The surface we are looking at is a patch of strands and loops on NirD, the small subunit of nitrite reductase from an Acidobacteriota bacterium. It mixes hydrophobic side chains with histidines and charged residues, and our binder, an antibody Fv, lies across it. All the structures and binding effects I describe are computed predictions, and none is an experimental finding.

Here is the target: MRWVRVAAADEVPDGRGRAFSAGDLRIALFRDGDTWHAIDESCPHEGTSLAAGVLHEGRVICPLHAWVFDVRTGQCPRGTHEGVRVYATRCEDGWVEVQTP

And here is the starting binder: VH: EVQLVESGGGVVQPGRSLRLSCAASGFTVEDYNMHWVRQAPGKGPEWVAVIIRYTSYTHSADSVKGRFTISRDNSFNTLYLQMNSLGPEDTAVYYCAREREPTPESSGPSGFEFWGQGTLVTVSS VL: QSVLTQPPSVSGAPGQRVTISCTGSSSNIGAGLDVHWYQQLPGRAPKLLIFDNNKRPSGVPDRFSGSKSGTSASLAITGLQTEDEAYYYCQSGIYLSFSRVFGGGTKVTVL

Here is the predicted structure of the unmutated complex.
């Protein structure tokens, strides 16, 4: 497990997401105030970028089918569809870092 | 049996407000994306708004944005449409609709599997 | 105008095949989004007829079929019957949006 620098802290608008590379991984990084959430970029269903989704009340909503993922667990409430992987985040010296395997 | 029953339509003057209700039975309204769709006389349907399952997130058509608000009360299993600043262009039959659960093969937003019978709103001087 | 374009009317004799086009753009059908079709009998709510381009809900006869290619979709009715006289609407989404768009509708007349 290692920390990878992925973005400057000001690159992602509050409440929205943006896609970044963390090593060989593609992640969607969301900002919620001073908190950051990193999940797999690809929606499990069709590979749509979850970075285009909406962060609302701790959940990412995919605009394609409105699939819903909890940002802490990566899973759908009530488990009605496949989830995504969640990655630990931190902000160091104005940079957001993501913890990769 | 899935049922959707709209109510609250009527004749109102321009600038007034109405609140529509959609009583749902046979399913839990929070588990589905729920929509309002309207149909003006002699015209095709026009999508109005959605509330996203498991969330309070909503999205509305540009034509009603800022005037209409979709909401849901999970304890009464009921969907609402608050309509403010009504004008003649809002005259239509208003339907609530339940979006079909997507399949693994689905490519985008799903269709509307269940519809109510609608409630007529007429905005007239 | 409707975001999705349909012919205002089509007609056919009983037993014939009719098709209804639904033309969109790169922001909806052309982005690969699924197309859904609804049948609306006079005085009734729309009823889902075809979903996800070509799938039939339970109870819809196999003489109704759908297809999608490029920016357009098509509904075909084979073996046309008098009860098929109705309005038909196509529907899709908008790419990266929660909005839905409908066609203006096609009246099918059985001669």
């Amino acid at each position: 497990m290692r920390w990878v620098r992925v973005a400057a802290a000001d690159e992602v608008p509050d409440g929205r997401g943006r896609a970044f590379s963390a090593g060989d991984l593609r992640i969607a990084l969301f900002r919620d105030g001073d908190t950051w959430h990193a999940i797999d970029e690809s929606c499990p269903h069709e590979g749509t970028s979850l970075a285009a989704g909406v962060l609302h009340e701790g959940r990412v909503i995919c605009p394609l089918h409105a699939w819903v993922f909890d940002v802490r667990t990566g899973q759908c409430p009530r488990g009605t569809h496949e989830g995504v992987r969640v990655y630990a985040t931190r902000c160091e010296d104005g940079w957001v870092e993501v913890q990769t395997p | 049996e899935v049922q959707l029953v709209e109510s609250g339509g009527g004749v109102v003057q321009p600038g007034r407000s109405l609140r529509l209700s959609c009583a749902a039975s046979g399913f839990t309204v929070e588990d589905y994306n729920m929509h309002w769709v309207r149909q003006a006389p002699g015209k095709g349907p026009e999508w109005v708004a959605v509330i996203i399952r498991y969330t309070s997130y909503t999205h509305s058509a540009d034509s009603v944005k800022g005037r209409f608000t979709i909401s849901r009360d999970n304890s009464f299993n009921t969907l609402y449409l608050q309509m403010n600043s009504l004008g003649p262009e809002d005259t239509a039959v208003y339907y609530c609709a339940r979006e079909r659960e997507p399949t693994p093969e689905s490519s985008g937003p799903s269709g509307f599997e269940f519809w109510g019978q609608g409630t007529l709103v007429t905005v007239s001087s | 105008q409707s975001v999705l374009t349909q012919p205002p009317s089509v007609s056919g004799a009983p037993g014939q095949r009719v098709t209804i086009s639904c033309t969109g753009s790169s922001s909806n059908i052309g982005a690969g989004l699924d197309v859904h079709w609804y049948q609306q009998l006079p005085g009734r709510a729309p009823k889902l007829l075809i979903f996800d381009n070509n799938k039939r809900p339970s109870g819809v006869p196999d003489r109704f079929s759908g297809s999608k290619s490029g920016t357009s979709a098509s509904l075909a009715i084979t073996g046309l019957q008098t009860e098929d006289e109705a309005y038909y609407y196509c529907q899709s989404g908008i790419y990266l949006s929660f909005s839905r768009v409908f066609g203006g509708g096609t009246k099918v007349t059985v001669l």

I mark binder residues HC for heavy chain and LC for light chain; unmarked residues belong to the target. Numbering runs sequentially along each chain.

At the start, HC I52, HC Y57 and LC F98 gather around the target's I61. HC E30 and HC D31 form salt bridges with R78, and CDR-H3 meets H45, L64 and H65. Each mutant is built on, and compared with, the best design so far, which I call the working design.

## HC D31T, HC N33G and HC Y54R

Computed scoring places the combination of HC D31T, HC N33G and HC Y54R below the working design. In CDR-H1, the threonine gives up the salt bridge to R78. In CDR-H2, a tyrosine lying against C76, P77 and R78 becomes an arginine near the like-charged R16. The whole pose changes too, so we cannot blame any one replacement.

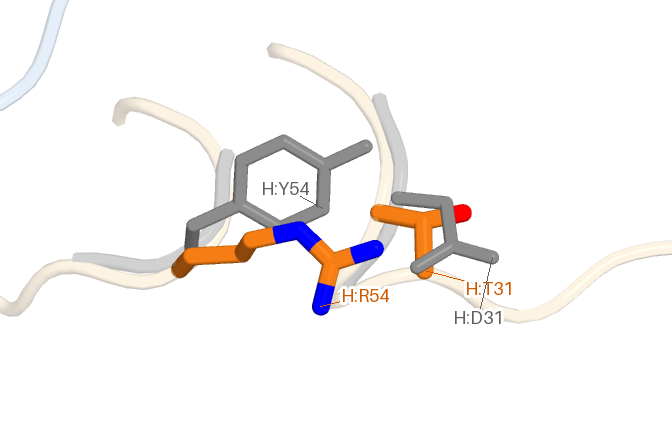
HC Y54R and HC D31T, with the old binder laid onto the new pose, old side chains gray and new ones orange; target residues, blue in other close-ups, are too distant to appear. Dashes in these pictures mark polar contacts in a single prediction; some don't hold up in repeat predictions, and the text doesn't count them.

## HC S107Y

The way I read the prediction, HC S107Y is a non-event for binding. This CDR-H3 serine only grazes E46 and H65, whereas tyrosine rests against L64. But LC L96 loses A52 and LC F98 loses V54, which may cancel the benefit.

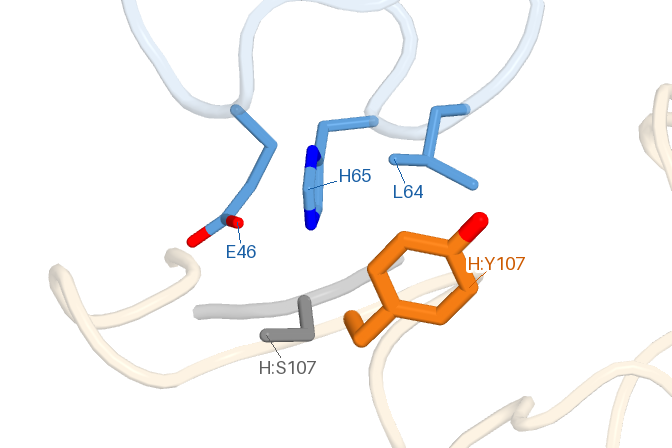
HC S107Y beside the target's E46, L64 and H65.

## LC L33M

If we apply LC L33M, binding is expected to stay about flat. Methionine in CDR-L1 settles against L64, which leucine hardly reached, and HC S106 adds packing with H65. The extra contact brings no clear advantage, so we keep the starting design.

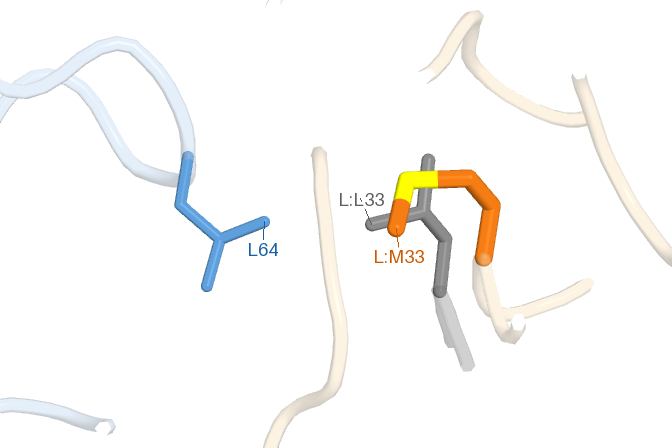
LC L33M next to the target's L64.

## HC S106K, HC G108A and LC F98L

Modeling suggests that HC S106K, HC G108A and LC F98L together loosen binding greatly. Previously, HC S106 made a backbone hydrogen bond to H65, and LC F98, in CDR-L3, covered V54, I61, C62 and P63. The mutant cannot be placed reliably on the target. Losing that ring is a plausible cause, but so is disturbing CDR-H3.

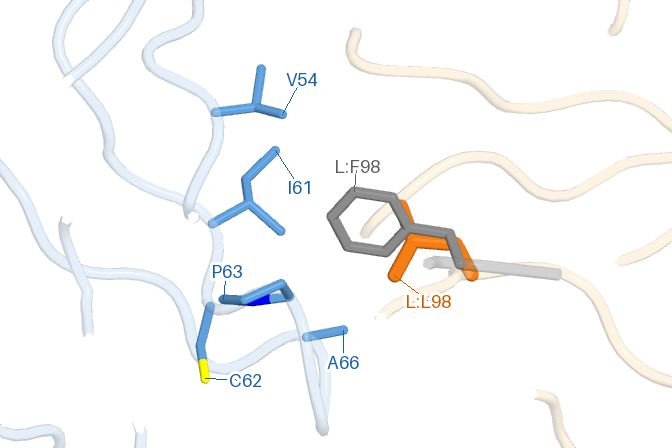
LC F98L with the target's V54, I61, C62, P63 and A66.

## HC S56N, HC P102E and HC S107Y

With HC S56N, HC P102E and HC S107Y in place, the binder is predicted to outperform the working design. In CDR-H3, the glutamate keeps proline's contact with H65 and adds a hydrogen bond to W67, something a proline side chain cannot offer. The tyrosine lies against E46 and L64.

In CDR-H2, the asparagine gives up serine's hydrogen bonds to H56 and E57, while HC R53 gains bonds to the backbone of H65 and A66. The tyrosine alone made little difference, so its companions probably matter, though we cannot divide the credit. All three go forward.

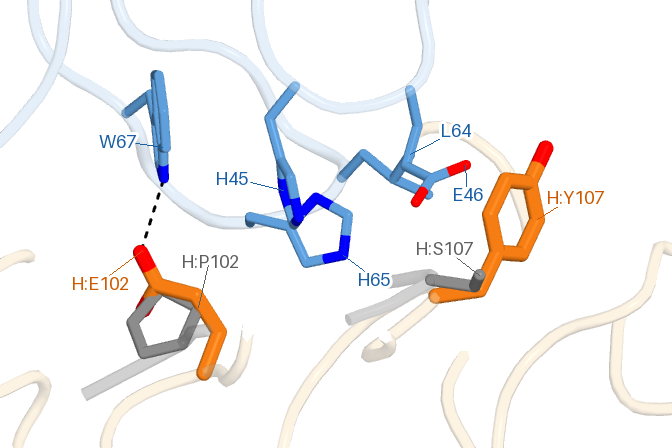
HC P102E and HC S107Y among the target's H45, E46, L64, H65 and W67.

## HC I52F

Seemingly, the HC I52F mutant has far lower predicted affinity than the working design. This CDR-H2 isoleucine sits against I61 and A66, and with phenylalanine no dependable arrangement of the complex emerges. My inference is that the space is too snug for a rigid ring.

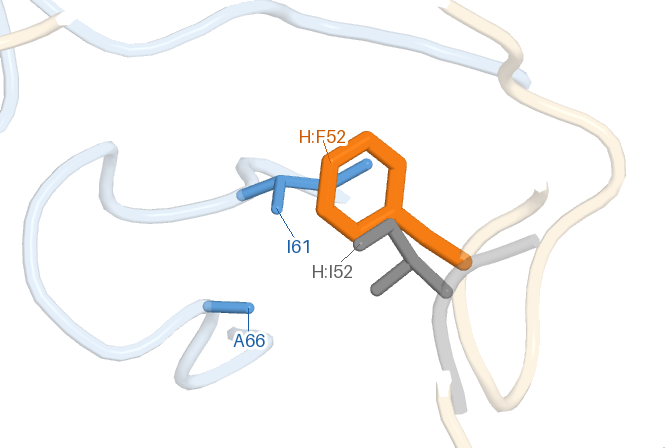
HC I52F with the target's I61 and A66.

## HC R53W

Scoring the modeled HC R53W mutant places it above the working design. Arginine here in CDR-H2 bonded to the backbone of H65 and A66. Tryptophan keeps the bond to A66 and spreads across V68, C76, P77 and R78.

HC E30 and HC D31 lose their salt bridges to R78, although the latter gains a backbone hydrogen bond to it. A broad ring that still donates a hydrogen bond seems worth that trade, and removing a positive charge near R78 may help. We keep it.

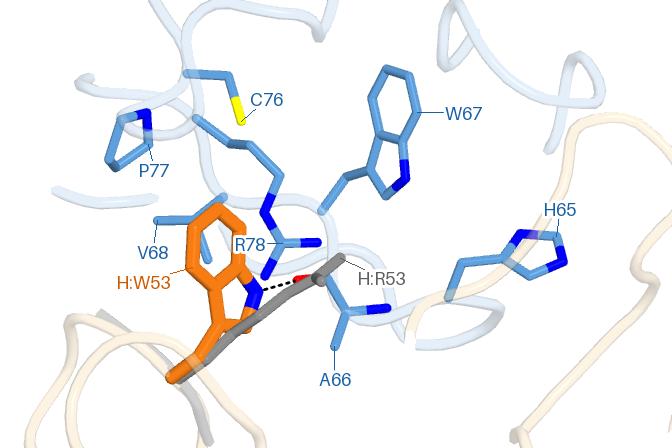
HC R53W with the target's H65, A66, W67, V68, C76, P77 and R78.

## HC Y54P

As I see it, HC Y54P is a predicted loss for binding. Tyrosine leaned on R59 and P77; proline touches V68 and P77 and makes a backbone hydrogen bond to R59. The cost may lie next door, where HC W53 loses its bond to A66 and its packing with V68 and C76, perhaps because proline constrains the loop.

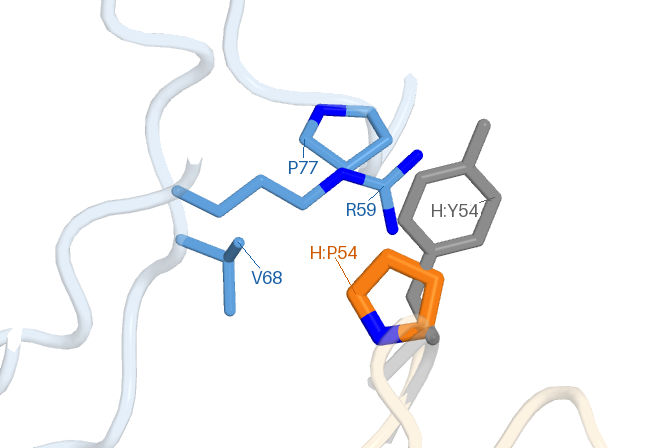
HC Y54P near the target's R59, V68 and P77.

## HC Y107N

If we make HC Y107N, computed binding goes down. Tyrosine lay against E46 and L64, whereas asparagine only brushes E46 and H65. The ring appears useful in the present working design, even though adding it to the starting binder changed little.

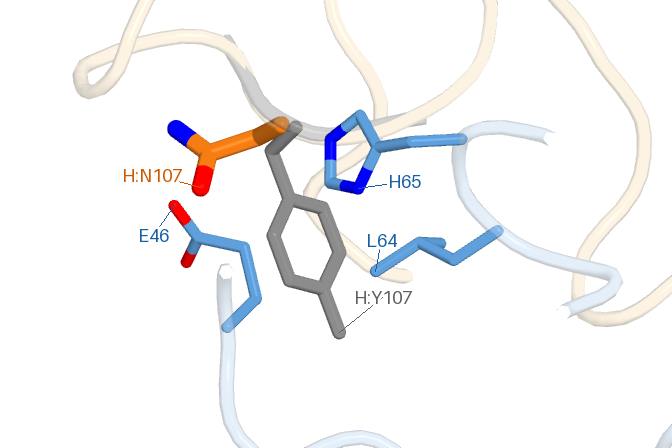
HC Y107N beside the target's E46, L64 and H65.

## HC G108D

The modeled complex suggests that HC G108D loosens binding. This CDR-H3 position keeps its backbone hydrogen bond to H65, but now carries a negative charge close to E46. Repulsion is the likely explanation, although other contacts also shift, with HC E102 no longer resting on H65.

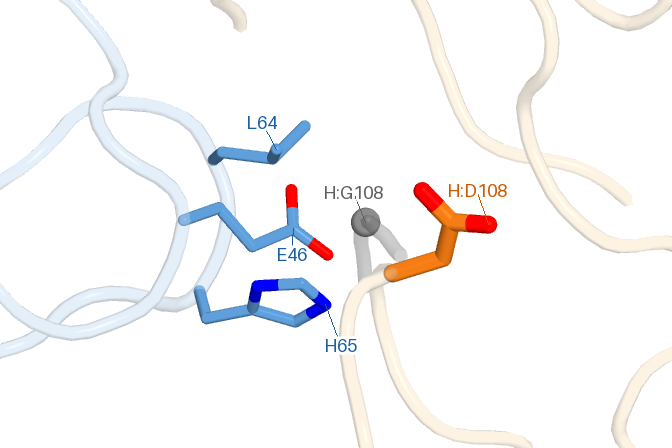
HC G108D with the target's E46, L64 and H65.

## HC Y57V

With HC Y57V in place, the binder is predicted to fall far short of the working design. Valine at this CDR-H2 position still touches V54, H56 and I61, though presumably over less area than tyrosine. Elsewhere, R78 loses its bond to HC D31 and its salt bridge to HC E101, and LC F98 leaves C62. The ring may help seat the wider interface.

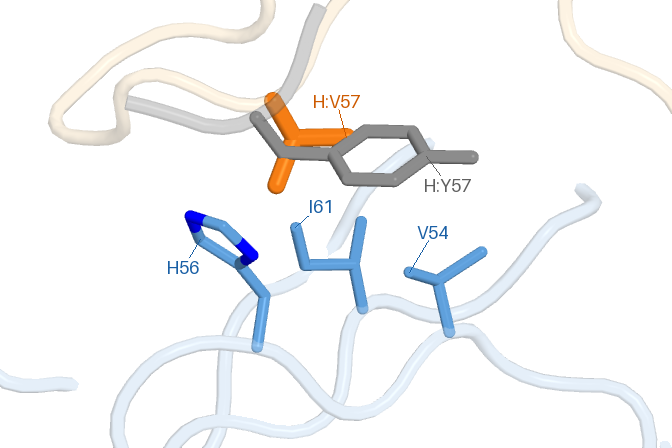
HC Y57V against the target's V54, H56 and I61.

## HC N33L

The HC N33L mutant's computed affinity appears higher than the working design's. Asparagine in CDR-H1 scarcely reached A66, while leucine packs against it, a sensible match for alanine's nonpolar methyl group. HC W53 trades V68, C76 and P77 for packing with A66 and H81, and HC Y54 regains a backbone hydrogen bond to R59, so part of the benefit may be indirect. This replacement goes forward.

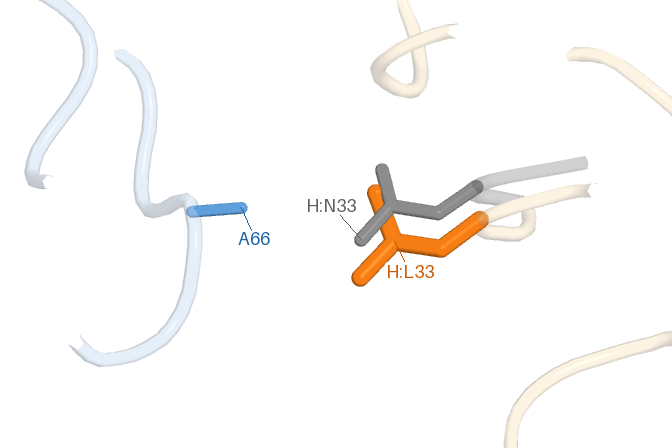
HC N33L next to the target's A66.

## HC Y57Q

Computed scoring puts HC Y57Q far below the working design. Glutamine retains I61 but loses V54 and H56. Both a small hydrophobic residue and a flexible polar one have now fared badly here, suggesting that these strand residues favor a broad aromatic face.

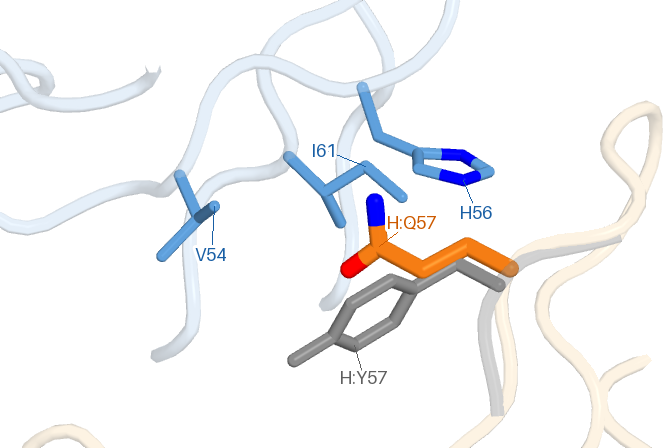
HC Y57Q with the target's V54, H56 and I61.

## HC Y107F

To my eye, HC Y107F makes little difference to predicted binding. Phenylalanine covers E46 and L64 as tyrosine did, although HC E102 loses its packing with H65. Given the asparagine result, I infer that the ring matters and the hydroxyl is dispensable. The working design keeps tyrosine.

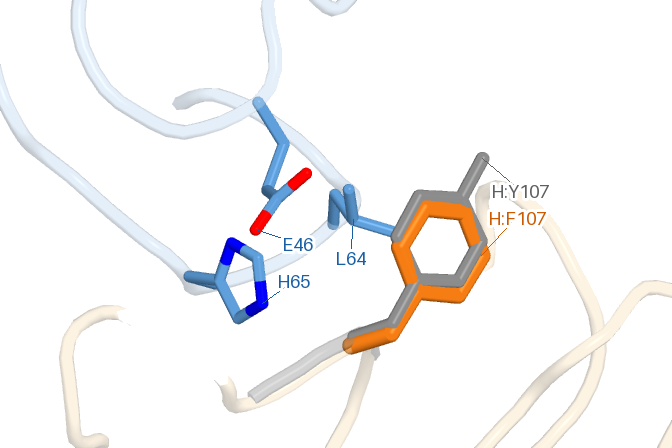
HC Y107F beside the target's E46, L64 and H65.

## HC E102R

If we apply HC E102R, binding is expected to drop. Glutamate nestled against H65 and W67 and hydrogen-bonded to W67 and H81; arginine bonds to H45 and H65 instead. Meanwhile, HC T103 and HC S106 lose their backbone bonds to those same histidines, and HC Y107 leaves E46. The longer, positive side chain seems to gain its contacts at its neighbors' expense.

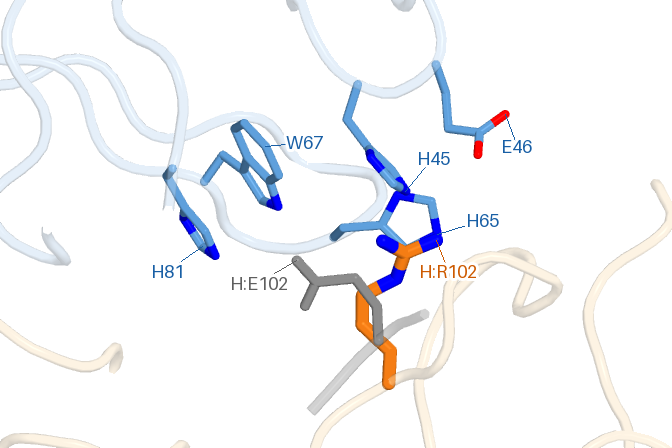
HC E102R among the target's H45, E46, H65, W67 and H81.

## HC Y54F

The modeled complex suggests that HC Y54F weakens binding. Phenylalanine still meets P77 and R78 and adds packing with R59 and V68, but the hydrogen bond to R78 and the backbone bond to R59 disappear. HC W53 and HC E102 also lose contact with H81. Here, unlike at HC Y107, the hydroxyl appears to matter.

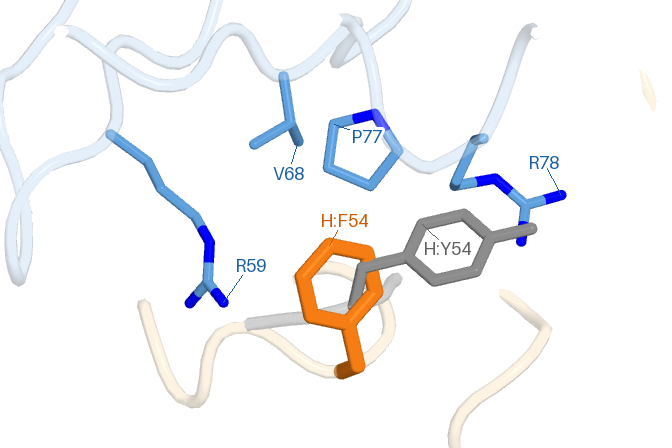
HC Y54F with the target's R59, V68, P77 and R78.

## What this surface asks of a binder

The best design carries HC N33L, HC R53W, HC S56N, HC P102E and HC S107Y. It is predicted to bind far better than the start, and its interface is modeled with confidence.

Here is its sequence: VH: EVQLVESGGGVVQPGRSLRLSCAASGFTVEDYLMHWVRQAPGKGPEWVAVIIWYTNYTHSADSVKGRFTISRDNSFNTLYLQMNSLGPEDTAVYYCAREREETPESYGPSGFEFWGQGTLVTVSS VL: QSVLTQPPSVSGAPGQRVTISCTGSSSNIGAGLDVHWYQQLPGRAPKLLIFDNNKRPSGVPDRFSGSKSGTSASLAITGLQTEDEAYYYCQSGIYLSFSRVFGGGTKVTVL

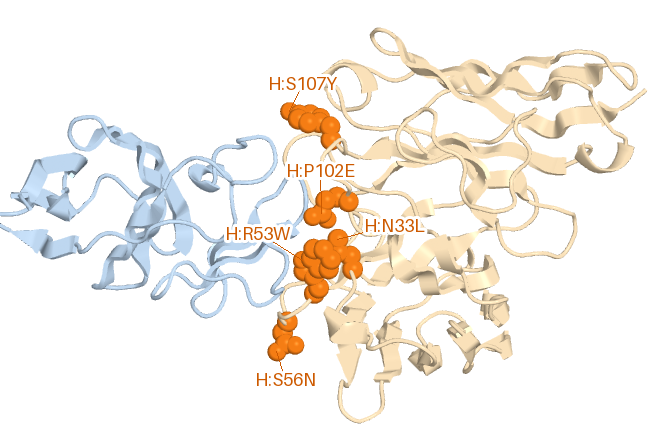
The whole final complex, with the target pale blue, the binder pale orange and side chains that differ from the start as orange spheres.

Over the target's V54, I61 and A66, the predictions favor hydrophobic side chains of fitting shape: aliphatic HC L33 and HC I52, and aromatic HC Y57. LC F98 covers the same patch, though it was never replaced alone. Near R78 and H81, they favor rings that also form hydrogen bonds, HC W53 and HC Y54. In CDR-H3, they prefer HC E102 to arginine and accept either tyrosine or phenylalanine at HC 107, alongside backbone bonds to H45 and H65.

They argue against a bulky ring at HC 52, proline or a missing hydroxyl at HC 54, removing the ring at HC 57 or HC 107, and placing a negative charge at HC 108, beside the target's E46.